A nanobody against the Thermodesulfobium regulatory protein MerR

Target sequence: MPETSGFYAISIVSKMLSIHPQTIRRYEELGLICPKKLAGKTRVFSDEDIEILKKIQEFTKDLGINIAGVEVILRLSKRVEELESEVSRLNNLLKSISQEKEGENNESR

Starting nanobody: QVQLVETGGGLVQPGGSLRLSCTASGFIFSLNVFTWYRQAPGKQRELVAVIFPSPTAANYTDSVRGRFTISRDNTKNMVYLQMNSLKPEDTAVYYCNVLTKNSWGQGTQVTVSS

Computed backbone of the complex, before any changes:
């Protein structure tokens, strides 16, 4: 089966994942997925949106975690990831500043 | 960079046990949610178990509940999957993963056959 990369209409996502369109729209309202609006009108879902929907299904259907619990899990995990990235960015900036000061002292003397 | 290395797979008879291990690096281990997935030949990768940052907060799919135990050791940056009462349908490559990170290791082969 050829790999599909791009954007999907809600009806295709619904059939692909066996999720009722109303349920997909509820997940969007909860902020769990962020589909784009093509020409400001038609919702299209990315491959990333589909992966998030699969994780929601796994946690709800296969593990039995209610949707409120899944929302908390995904939001907190995403926040941890963002903070990890920010810490890494700040550490790299501090390292660069220290190396720049060391080089300036050696050269300006 | 995120790195995940699975070990501990092997060949066992039905009813046997194996303990899988996963070492993880490139992120803050103690704050992350870990999962085990498995993929049998010709099948899609499927979730097996999840462990949350608290060591007592674990959950399992019905196919493995009561037979498998996921655990973590935050001091060693290790995640484990104890697999007991193994069945031929447990035959698969097993992968550990981090919930928000799309990074996969090579996995470890578990084969359950007579």
């Amino acid at each position: 089966m050829p790999e599909t990369s791009g954007f999907y209409a809600i009806s295709i996502v619904s059939k692909m994942l066996s999720i009722h369109p109303q349920t997909i729209r509820r997940y969007e309202e909860l902020g769990l997925i962020c589909p784009k609006k093509l020409a400001g009108k038609t919702r299209v879902f990315s491959d990333e949106d589909i992966e998030i929907l699969k994780k929601i299904q796994e946690f709800t259907k296969d593990l039995g975690i209610n949707i409120a619990g899944v929302e908390v899990i995904l939001r907190l995990s995403k926040r941890v990831e963002e903070l990890e990235s920010e810490v890494s960015r700040l550490n790299n900036l501090l390292k660069s500043i220290s190396q720049e000061k060391e080089g300036e002292n050696n050269e300006s003397r | 960079q995120v790195q995940l290395v699975e070990t501990g797979g092997g060949l066992v008879q039905p009813g046997g046990s194996l303990r899988l291990s996963c070492t993880a690096s490139g992120f803050i281990f103690s704050l992350n949610v870990f999962t085990w997935y498995r993929q049998a030949p010709g099948k899609q990768r499927e979730l097996v178990a999840v462990i949350f940052p608290s060591p007592t907060a674990a959950n399992y799919t019905d196919s493995v509940r009561g037979r498998f135990t996921i655990s973590r050791d935050n001091t060693k940056n290790m995640v484990y999957l104890q697999m007991n009462s193994l069945k031929p349908e447990d035959t698969a490559v097993y992968y550990c993963n981090v919930l928000t990170k799309n990074s996969w290791g090579q996995g470890t082969q578990v084969t359950v056959s007579s």

The site lies on MerR's helices, where hydrophobic F59, L63, I73, L74 and V80 sit among charged residues such as E51, K55, E58, E81 and E84. The binder initially meets the hydrophobic group with L31, L47, V50, F52 and L99, while its I28, N32 and K101 gather around E84. Numbering is sequential along each chain, not by an antibody scheme. All structures and binding effects here are computed, and none is measured. Each trial modifies the working design, meaning the best so far.

Trial 1, F52S, is a predicted step backward from the starting design. The binder's CDR2 phenylalanine rests against target F59 and I73, whereas serine makes no lasting contact. Small packing gains elsewhere apparently cannot make up for the missing ring and a lost hydrogen bond from binder N59 to the target's L63 backbone.

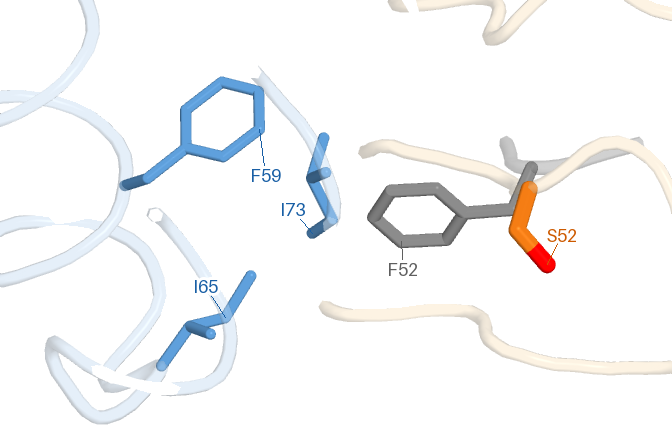
F52S beside target F59, I65 and I73, with the old side chain gray, the new one orange and target residues blue. Here and below, any dashes link polar atoms that lie close in one sampled model; a bond that most other predictions lack is treated as absent in the text.

In trial 2, L99Y, computed affinity falls sharply. This CDR3 leucine packs against target F59 and L74 and hydrogen-bonds to K55 through its backbone. The tyrosine variant has no reliable modelled pose, so poor accommodation of the bulky ring is only an inference.

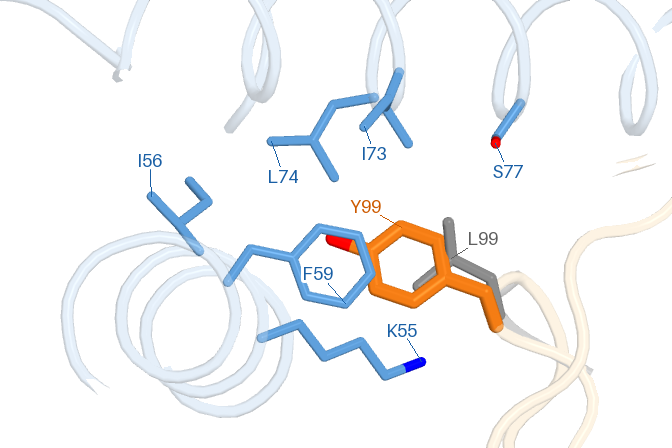
L99Y among target K55, F59, I73, L74 and S77.

Trial 3 introduces T100I, and binding is expected to improve. Threonine in CDR3 touches only target S77, while isoleucine also reaches K78 and E81, probably using the nonpolar stretches of their side chains. Binder N59 loses its hydrogen bond, but T35 now meets target F59 and framework R45 forms salt bridges with E51 and E58. T100I enters the working design.

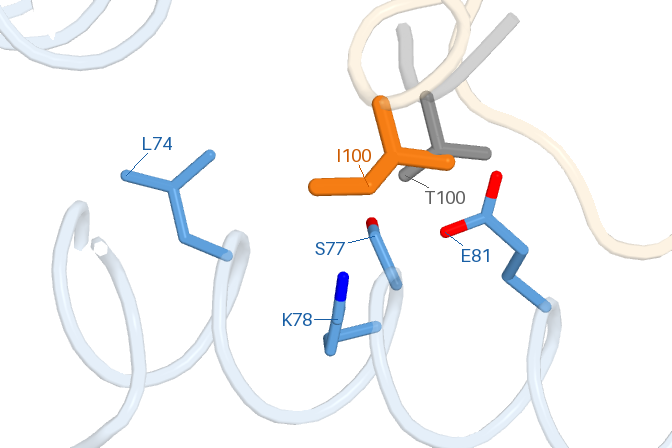
T100I beside target L74, S77, K78 and E81.

When trial 4 combines F27K, L31W, N59L and N102Y, predicted affinity falls. Binder L59 adds contact with target I65 and Y102 with E48, W31 stays on V80, and position 27 remains peripheral. However, hydrogen bonds from binder I28 to E84 and N97 to K55 disappear, as does T35's packing. No single substitution can be blamed.

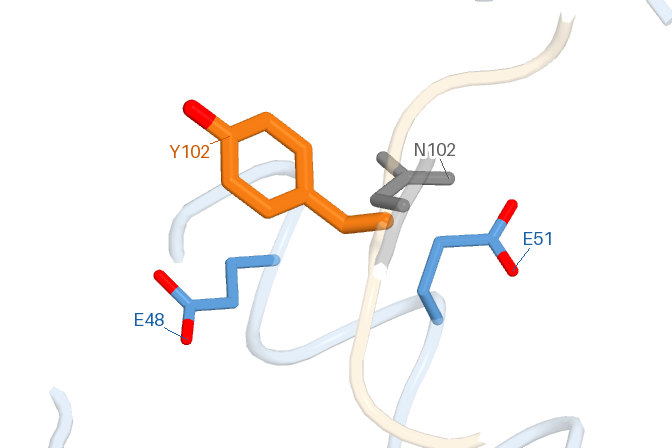
N102Y beside target E48 and E51.

Trial 5, I100D, is predicted to bind far worse than the working design. Aspartate hydrogen-bonds to target S77 but gives up isoleucine's packing and places a negative charge near E81. Repulsion plausibly adds to the cost, and both salt bridges from binder R45 also vanish.

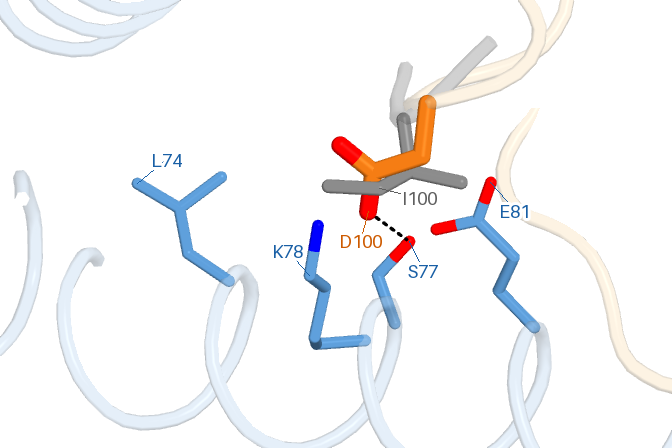
I100D beside target L74, S77, K78 and E81.

Trial 6, I28K, is neither a gain nor a loss in predicted binding. Both residues at this CDR1 position lie against target E84 and hydrogen-bond to it through the backbone. Lysine adds no salt bridge, and the working design keeps isoleucine.

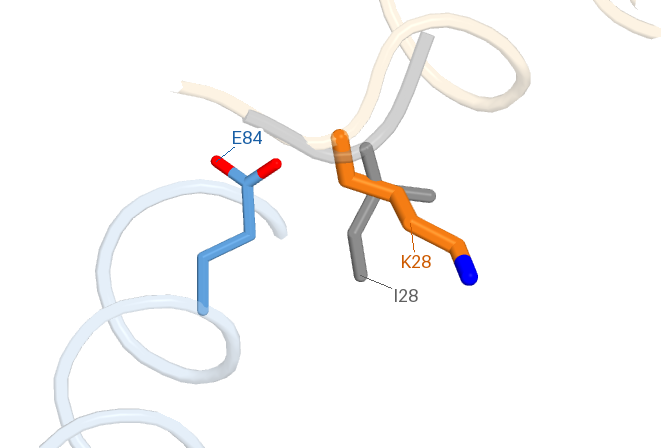
I28K beside target E84.

In trial 7, N32T with K101T, computed affinity declines. In CDR1, position 32 loses its hydrogen bond to target E84. In CDR3, position 101 exchanges salt bridges with E81 and E84 for a backbone hydrogen bond to K55. Either loss at the acidic patch could be responsible.

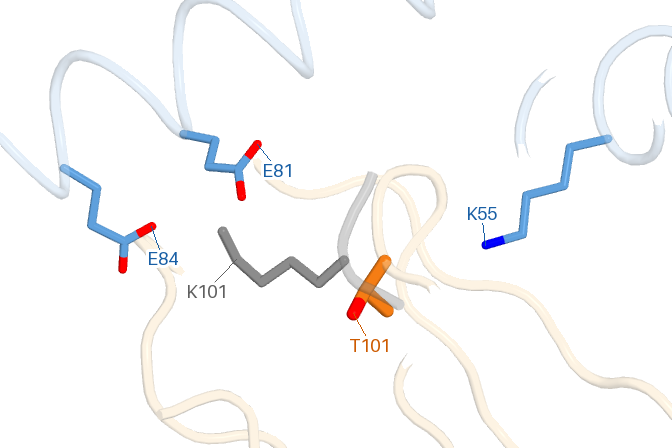
K101T with target K55, E81 and E84.

Trial 8 introduces K101Y alone, and binding is expected to weaken. Tyrosine lies against target E81 and hydrogen-bonds to E84, but replaces neither salt bridge. This suggests that the positive charge matters beyond simply touching the two glutamates.

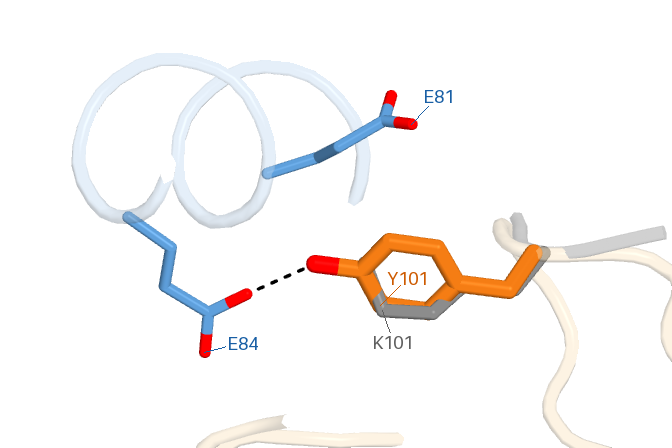
K101Y beside target E81 and E84.

When trial 9 combines I28L, L31I, V50A and L99S, predicted affinity drops steeply. The original residues touch target E84, V80, F59, L63, K55 and L74, and the variant cannot be placed with confidence. Shrinking positions 50 and 99 could strip cover from F59, though the four effects cannot be separated.

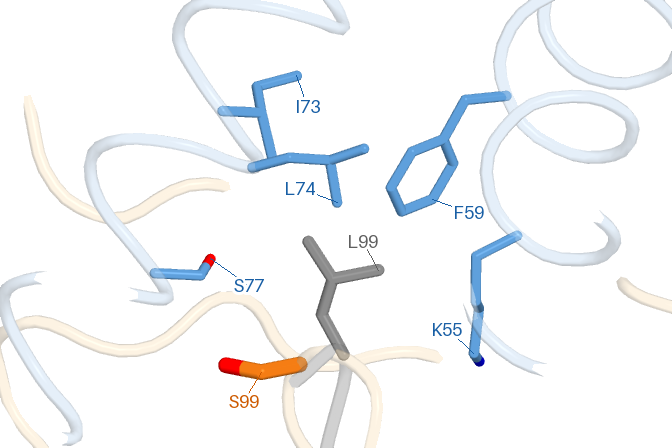
L99S among target K55, F59, I73, L74 and S77.

Trial 10, L31V, is predicted to bind less well than the working design. Leucine in CDR1 packs against target V80, while valine only grazes V80 and E84. The shorter side chain seems to lack the reach.

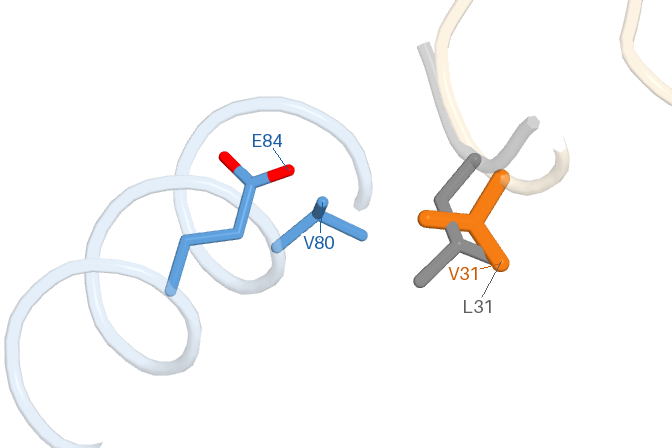
L31V beside target V80 and E84.

Trial 11, I28H, leaves predicted binding level and is not kept. Histidine preserves the packing and backbone hydrogen bond with target E84, as lysine does, suggesting that the main chain matters more here than the side chain.

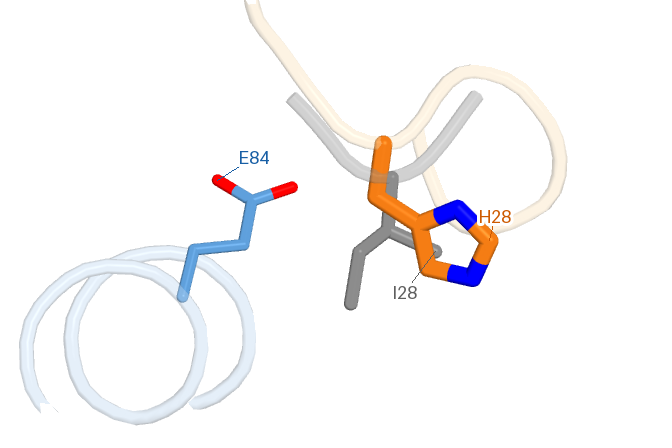
I28H beside target E84.

In trial 12, N32H with T35I, computed affinity improves. Histidine retains the hydrogen bond to target E84 and adds packing against V80 and E84. Isoleucine, also in CDR1, offers target F59 a more hydrophobic partner than threonine. Either could help, and both join the working design.

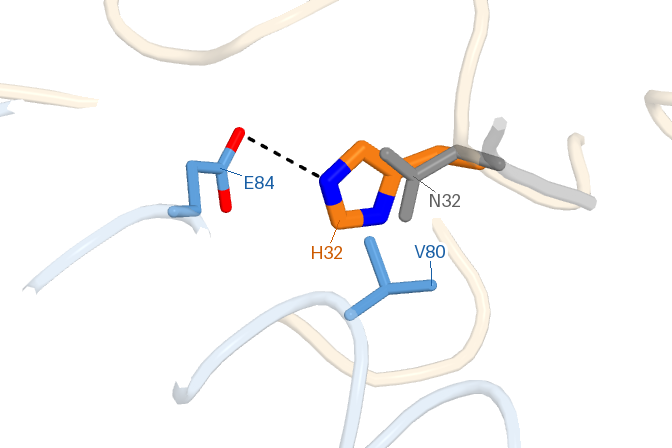
N32H beside target V80 and E84.

Trial 13 introduces F34M, F52Y, T56S and A57P, and binding is expected to strengthen. Binder positions 34, 56 and 57 make no persistent target contact before or after. Y52 keeps target I73 but loses F59, while binder K101 gains a backbone hydrogen bond to K55. These contacts do not clearly explain the gain, and all four substitutions are carried forward.

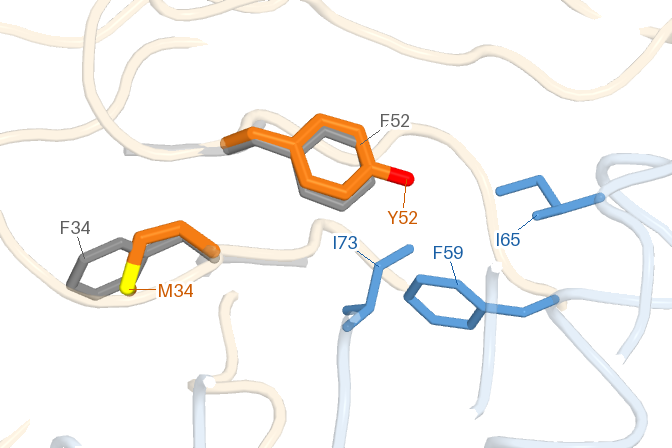
F52Y and F34M, shown with target F59, I65 and I73.

With L99T in trial 14, predicted affinity falls heavily. Threonine keeps the backbone hydrogen bond to target K55 and adds a hydrogen bond to S77, but loses the packing on K55, F59 and L74. A polar contact appears to be a poor exchange for filling this hydrophobic space.

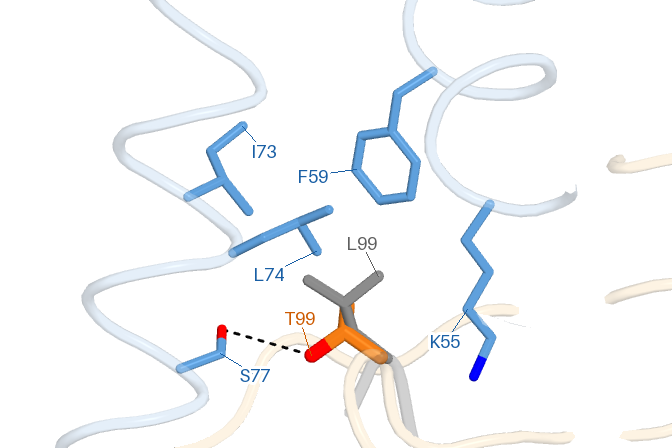
L99T among target K55, F59, I73, L74 and S77.

Trial 15, N97Y, is predicted to bind worse than the working design. The CDR3 asparagine hydrogen-bonds to target K55, whereas tyrosine only leans on it. Binder Y37 picks up a hydrogen bond to K55, but R45 loses both salt bridges and L47 leaves target F59, so the larger ring may disturb the neighboring framework contacts.

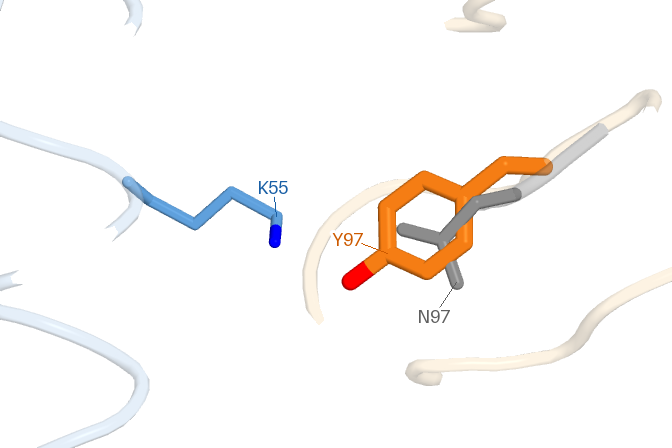
N97Y beside target K55.

Trial 16, L31I with L99R, is a large step backward in predicted binding. The two leucines cover target V80 and the surface formed by K55, F59 and L74, and their replacement leaves no dependable pose. Arginine would bring a charge onto hydrophobic surface near K55, a plausible cause, although L31I may contribute.

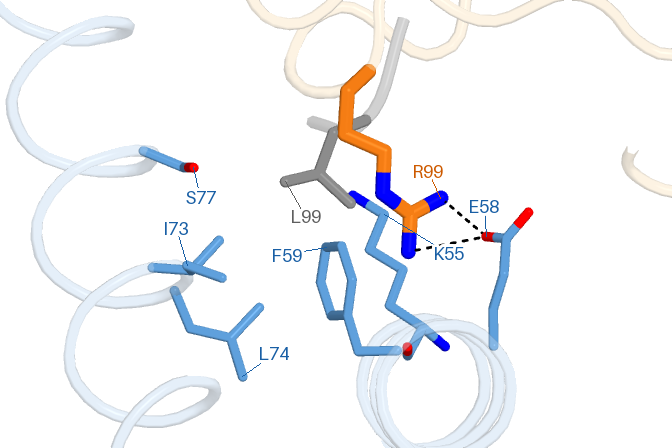
L99R among target K55, E58, F59, I73, L74 and S77.

In trial 17, L99M, computed affinity is on par with the working design. Methionine preserves leucine's contacts with target K55, F59 and L74 and also reaches I73. A flexible nonpolar chain of similar size seems to fit where the other replacements do not. Leucine stays.

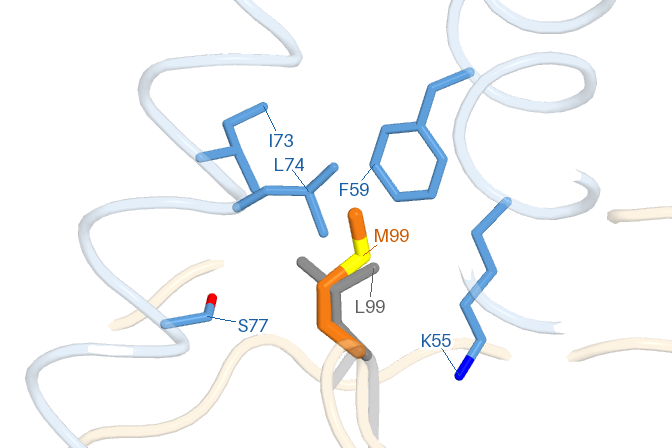
L99M among target K55, F59, I73, L74 and S77.

Trial 18 introduces I28R and V98Y, and binding is expected to weaken. R28 still touches target E84 but loses the backbone hydrogen bond. Y98 in CDR3 loses valine's backbone bond to K55 and only brushes K55 and E81. Binder N97's hydrogen bond and K101's salt bridge to E84 also go. Either substitution could be unsettling these polar contacts.

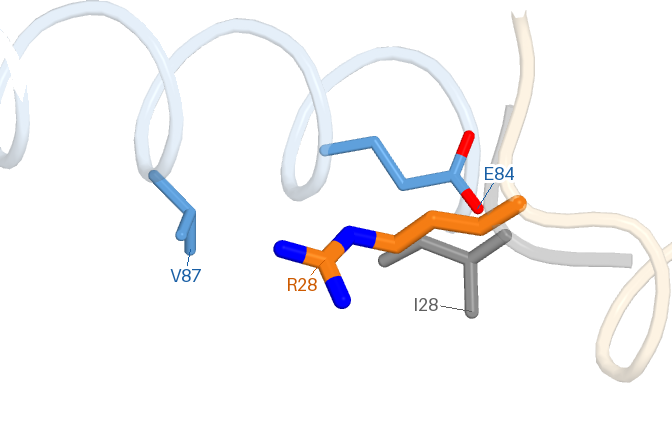
I28R beside target E84 and V87.

The best design is the one from trial 13, carrying N32H, F34M, T35I, F52Y, T56S, A57P and T100I. Its interface is modelled with confidence, and it is predicted to bind far better than the starting nanobody.

Final nanobody: QVQLVETGGGLVQPGGSLRLSCTASGFIFSLHVMIWYRQAPGKQRELVAVIYPSPSPANYTDSVRGRFTISRDNTKNMVYLQMNSLKPEDTAVYYCNVLIKNSWGQGTQVTVSS

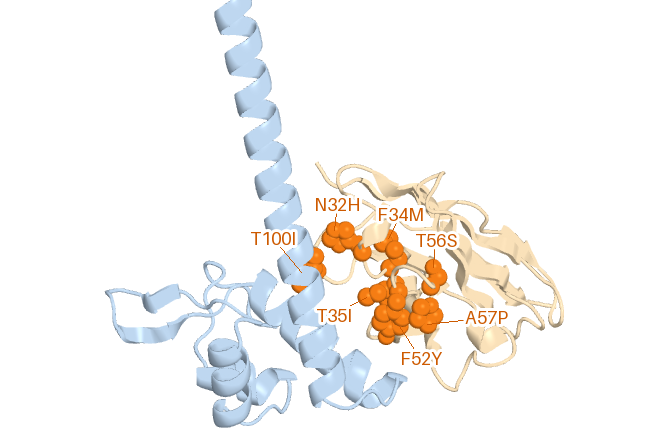
The final complex, with the target pale blue, the binder pale orange and side chains that differ from the start as orange spheres.

Against this target, the predictions favor nonpolar cover over F59, L63, I73 and L74. Binder position 99 is especially sensitive and suits leucine or methionine, supported by I35, L47, V50 and an aromatic residue at 52. They also favor isoleucine at 100 against target S77, K78 and E81, and leucine at 31 against V80.

Around that core, the favored binder pairs K101 with target E81 and E84, and R45 with E51 and E58. It hydrogen-bonds to E84 through H32 and the backbone of position 28, which tolerates lysine or histidine, and to K55 through N97 and the CDR3 backbone. The predictions argue against small polar residues at binder positions 52 and 99, tyrosine at 97, 99 or 101, a shorter side chain at 31, and a negative charge at 100 beside target E81.